# Shaping a minibinder interface with a DUF2779 protein

The target was a DUF2779 domain-containing protein from Campylobacterales.

Target sequence: MKLSKSLYTRAIQCQKSLWLKKHNKDVLTPPNVAAQAIFENGNEVGDLACKLFPNGVEIPYLNTTFQDKINLTQEYINQGTQNIYEATFEFDDILVMVDILNIKDNSVIINEVKSSTQVKDIYLHDASIQYYVLNGLGYDVKKVNIIHINNEYVRDEELDINQLFSIVDVTYEVKELQVNIKNNLEIFRKTLAKKEEPNIDIGTHCNDPYECDAKNYCWSHIPNYSIFDISRLKSQKKFELYQNGILEFSQIKDISSFSISQQIQIESERQNKTIINKEAIKEFVNS

Starting binder sequence: MEIPLDTILDLIRLSDNYDNFSPAQRELAARLKEEYGEDFVMEFLRIGVDGLIDEFGDEEMERE

All structures here were predicted, and every change in binding was a computational model's assessment of those structures rather than a measurement.

## Side chains on helices 4 and 1

Round 1 introduced Glu60Phe into helix 4 of the starting binder, where the glutamate lay against target Phe66. What the mutation did, in the prediction, was leave binding about as it was. The new ring rested on target Tyr61 instead, apparently an even trade. The starting design remained the template, the best design so far and the basis for the next variant.

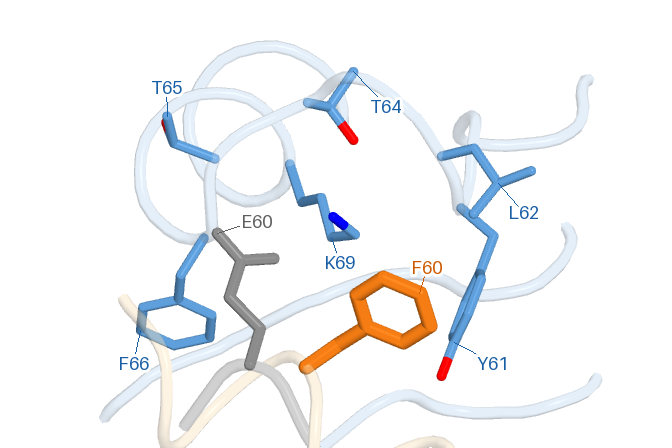
Glu60Phe near target Tyr61 and Phe66, with the old side chain in gray, the new one in orange and target residues in blue. In every panel, a dashed line is a polar contact in that particular model; the text follows the consensus of the predictions, so the two can differ.

Round 2 tested Leu5Ser in helix 1, replacing a leucine that touched target Leu48 and Leu159. Relative to the template, the mutation was predicted to be detrimental to binding, and it was dropped. The serine could not be placed reliably, but so small and polar a group would presumably cover those leucines poorly.

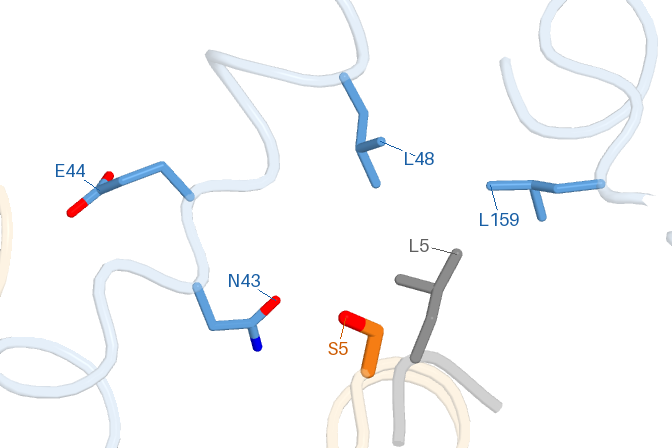
Leu5Ser beside target Glu44, Leu48 and Leu159.

## The surface around target Ser115

Round 3 made Asp50Gln in helix 4. The aspartate contacted target Lys114, Ser115 and Tyr210, and hydrogen-bonded to the target's Ser115 backbone, Tyr123 and Tyr210. As long as this mutation was included, the binder was expected to outbind the template by a wide margin, and the variant became the new template.

Glutamine kept the backbone bond and the contacts with target Lys114 and Ser115, and it lay against target Tyr123 without bonding to either tyrosine. A longer, neutral amide may have suited this site because it combined packing with hydrogen bonding and cost less to withdraw from water than a carboxylate.

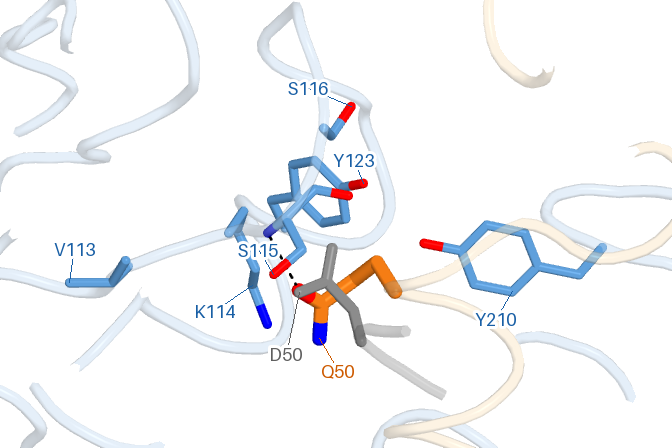
Asp50Gln among target Lys114, Ser115, Tyr123 and Tyr210.

Round 4 combined Asp16Ser, Gly51Trp and Gly57Trp. Binder Asp16 hydrogen-bonded to target Ser116 and Thr117 and formed a salt bridge with target Lys120, while the glycines only grazed target Tyr210 and Phe39, respectively. Given these mutations, the model expected greatly diminished binding, and none was kept.

The serine still bonded to target Thr117 but lost the other partners. Binder Trp51 met target Tyr210 and Asp213, and binder Trp57 met target Tyr61 and Met97. Either the missing salt bridge or the strain of accommodating bulky rings could have been responsible.

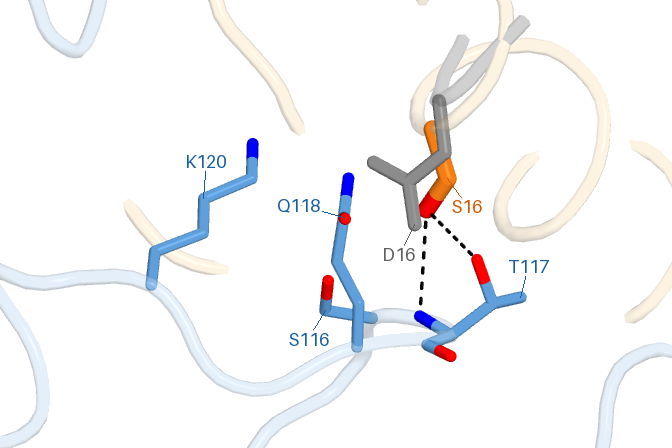
Asp16Ser beside target Ser116, Thr117 and Lys120.

Round 5 brought together Gln50Leu, Gly51Trp and Leu52Ile. The glutamine bonded to the target's Ser115 backbone, the glycine brushed target Tyr210, and the leucine touched target Ala34 and Ala35. When binding was examined for this variant, the computed result was a large loss, so the template stood.

Binder Leu50 had the same neighbors as glutamine but lacked its hydrogen bond. The tryptophan leaned on target Tyr210, and the isoleucine retained only target Ala35. An unsatisfied backbone group was a plausible cost, although Gly51Trp, shared with round 4, was also suspect.

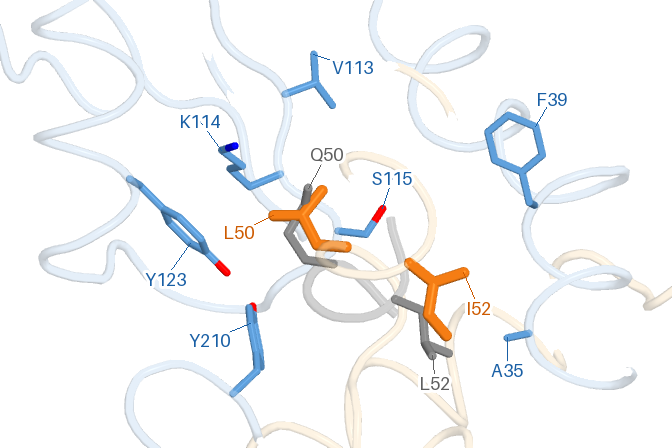
Gln50Leu and Leu52Ile with target Ala35, Lys114, Ser115 and Tyr123.

Round 6 tested Arg46Tyr, Gln50Asp and Glu60Met. The arginine formed a salt bridge with target Glu211, the glutamine sat against target Lys114, Ser115 and Tyr123, and the glutamate now scarcely reached target Tyr61. If these mutations were made together, predicted binding stayed roughly put, and the template was retained.

The tyrosine lay against target Glu211, their backbones hydrogen-bonded. The aspartate kept the bond to target Ser115 but lost target Tyr123, and the methionine touched target Tyr61 and Phe66. Since round 3 had strongly favored glutamine over aspartate, the other mutations may have offset the reversal.

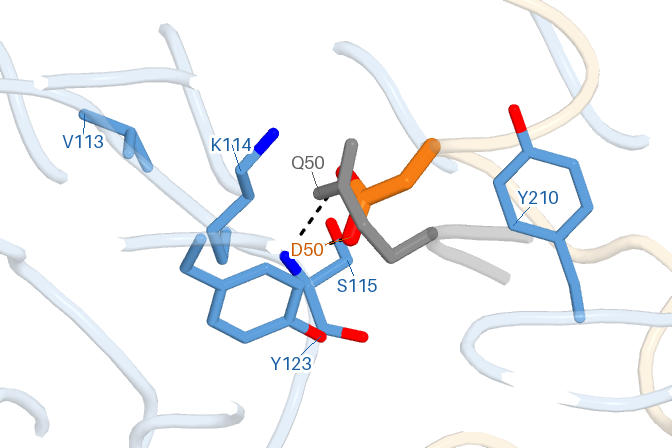
Gln50Asp near target Lys114, Ser115 and Tyr123.

## Between target Ala35 and Asp213

Round 7 introduced Phe44Lys, Glu55Asp and Glu64Leu. Binder Phe44, in helix 3, covered target Ala34 and Ile38. Binder Glu55, in helix 4, sat near the like charge of target Asp213, and the binder's terminal Glu64 had no steady partner. What the combination did was sharply reduce predicted binding, and it was set aside.

The lysine contacted target Ala35 and Ile38, the aspartate remained near target Asp213, and the leucine reached target Phe66 and Leu95. Placing a charge on a nonpolar patch was a likely penalty, though it was not tested alone.

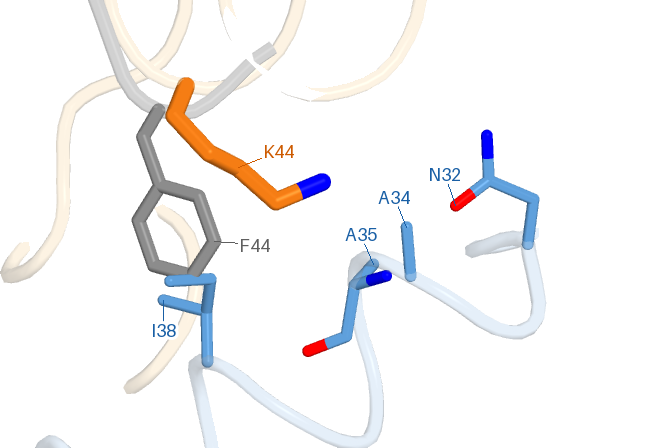
Phe44Lys facing target Ala34, Ala35 and Ile38.

Round 8 paired Glu55Asp with Phe56Leu. The glutamate neighbored target Asp213, and the phenylalanine spanned target Pro31, Ala35 and Phe39. The model judged the pair likely to be detrimental to binding, and the template was unchanged. Leucine reached only target Phe39, while aspartate preserved the proximity of negative charges. Reduced nonpolar coverage may have explained the loss, although the shorter acid could also have contributed.

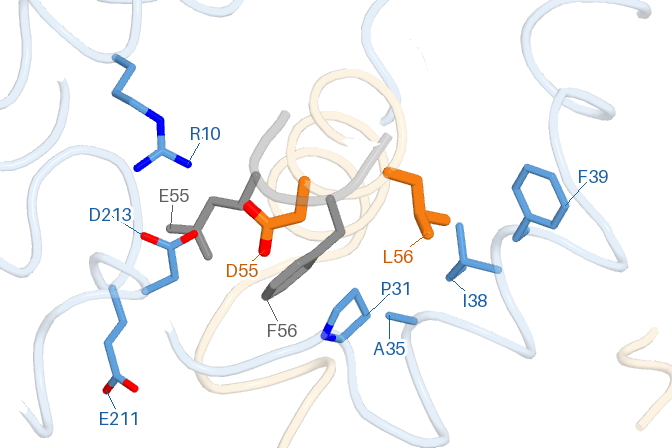
Phe56Leu and Glu55Asp with target Pro31, Ala35, Phe39 and Asp213.

Round 9 made Glu55Gln, Phe56Tyr and Glu60Leu, changing the same two residues along with the glutamate that skimmed target Tyr61. As long as all three were included, the binder was predicted to outbind the template, and this variant took its place.

Binder Gln55 hydrogen-bonded to the backbones of target Glu211 and Asp213. The tyrosine bonded to the backbone of target Thr29 and touched target Pro30, Pro31, Ala35 and Asp213. The leucine settled against target Pro31, Ala35, Gln36 and Phe39, while binder Met61 shifted to target Phe39 and Tyr61. Relief of charge repulsion and new nonpolar packing were both reasonable explanations.

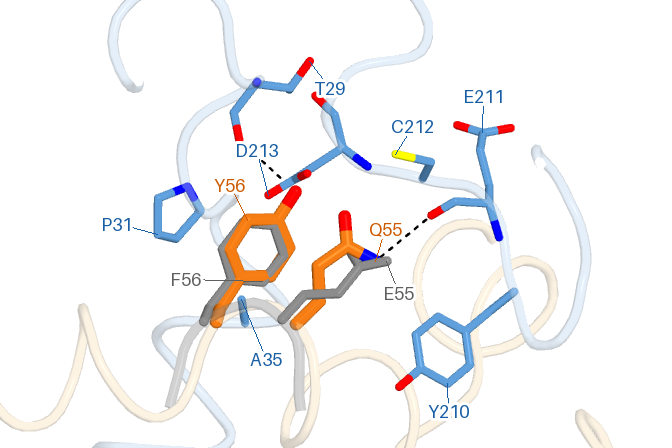
Phe56Tyr and Glu55Gln with target Thr29, Pro31, Glu211 and Asp213.

Round 10 combined Tyr56Phe, Glu62Asp and Arg63Lys. The tyrosine bonded to target Thr29, whereas the glutamate only brushed target Tyr61 and the arginine target Pro31 and Gln36. Given these mutations, the model expected essentially unaltered binding, so the template stayed.

Phenylalanine kept the ring contacts without the hydrogen bond, the aspartate remained marginal, and the lysine found no lasting partner. This suggested that the ring mattered more than its hydroxyl, and that the gain in round 9 probably owed more to binder position 55, 60 or both.

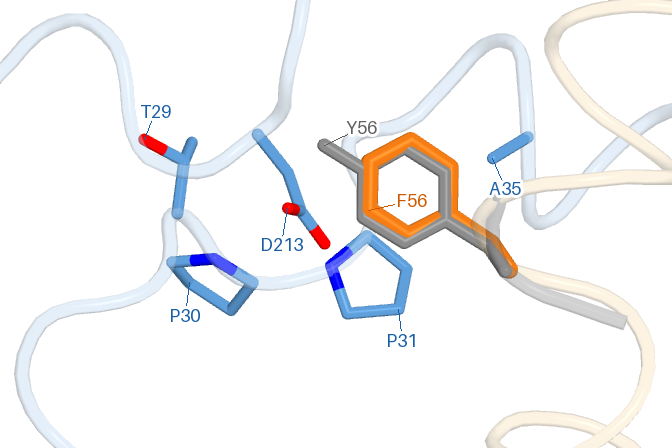
Tyr56Phe beside target Thr29, Pro30, Pro31, Ala35 and Asp213.

## Contacts with target Tyr123 and Ile38

Round 11 tested Gln50Ser alone, shortening the residue that lay against target Lys114, Ser115 and Tyr123 and bonded to the target backbone. When this variant's binding was examined, the predicted result was a large loss, and glutamine was kept. Serine hydrogen-bonded to target Tyr123 but lost both the packing and the bond to target Ser115. It was probably too short to span the site.

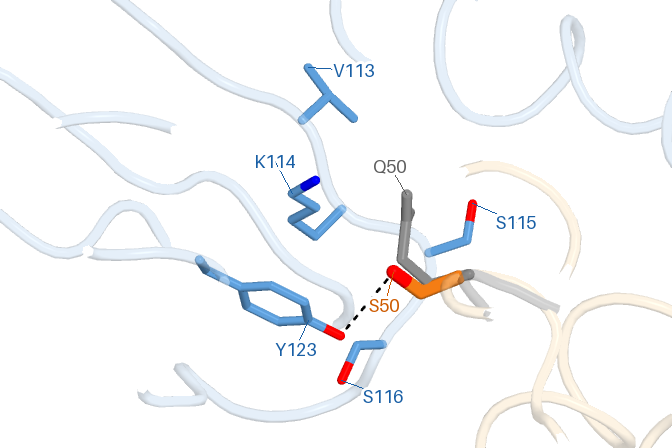
Gln50Ser among target Lys114, Ser115 and Tyr123.

Round 12 paired Phe44Val with Glu64Gln. The phenylalanine touched target Ala34 and Ile38, and the glutamate now rested on target Phe39. If both mutations were made, modelled binding went up, and the variant became the template.

Valine retained target Ile38 and glutamine retained target Phe39, while binder Leu52 gained contact with target Ala35 and Ile38. A smaller nonpolar residue may have let the helices settle together, but its effect could not be separated from that of neutralizing the terminal side chain.

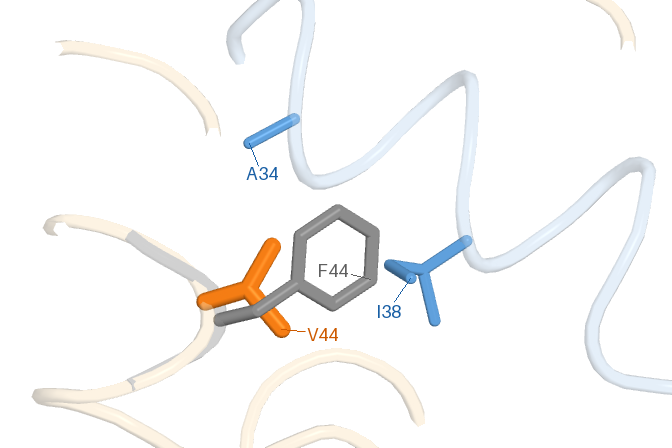
Phe44Val facing target Ala34 and Ile38.

## Helix 1 and the following loop

Round 13 made Ser22Thr at a binder loop position with no stable target contact. What the mutation did was leave predicted binding much the same, and it was not adopted. Threonine likewise found no partner, so its extra methyl group presumably lay outside the interface.

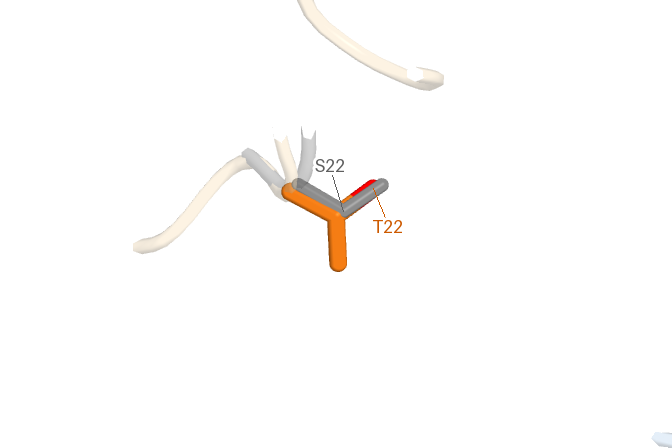
Ser22Thr, with no target residue near enough to be drawn.

Round 14 tested Ile8Val in helix 1, where the isoleucine lay against target Asn41. Relative to the template, the mutation was predicted to be about neutral for binding, and isoleucine stayed. Valine only grazed target Asn41 and Val45, suggesting that close contact here contributed little.

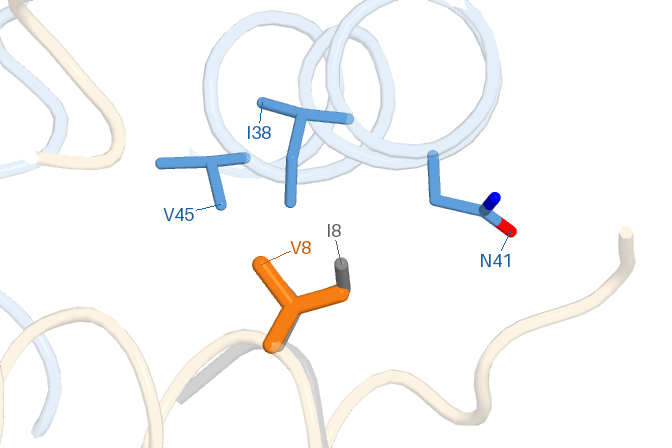
Ile8Val near target Ile38, Asn41 and Val45.

## The interface as a whole

The best design was the round 12 variant, predicted to bind far better than the start. It carried Phe44Val, Asp50Gln, Glu55Gln, Phe56Tyr, Glu60Leu and Glu64Gln.

Final binder sequence: MEIPLDTILDLIRLSDNYDNFSPAQRELAARLKEEYGEDFVMEVLRIGVQGLIDQYGDELMERQ

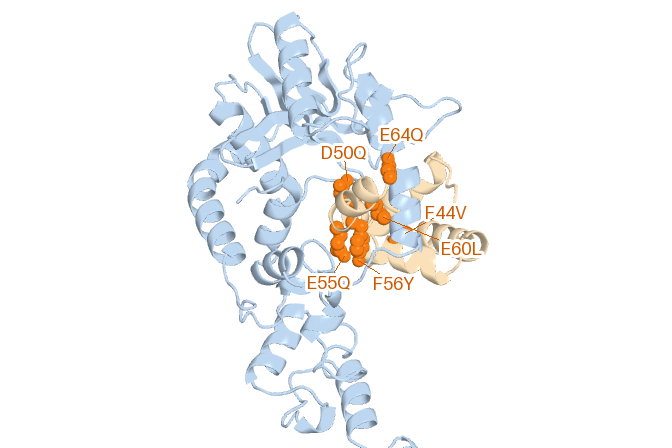
The final complex, with the target in pale blue, the binder in pale orange and side chains that differ from the start as orange spheres.

The predictions most clearly favored glutamine at binder position 50, able both to lie against target Tyr123 and to bond to the target's Ser115 backbone, and a nonpolar leucine at position 5, beside target Leu48. Evidence from combined mutations also favored a neutral amide at binder position 55 near target Asp213, an aromatic ring at 56 and leucine at 60 around target Pro31 and Ala35, and a compact nonpolar residue at 44 against target Ile38, accompanied by glutamine at 64. Binder Asp16, paired with target Lys120, appeared worth preserving, whereas positions 8, 22, 62 and 63 tolerated conservative changes.

The predictions disfavored serine at binder positions 5 and 50. Less certainly, because these changes never appeared alone, they argued against lysine at 44, leucine at 50 or 56, an acid at 55, and tryptophan in place of the glycines of helix 4.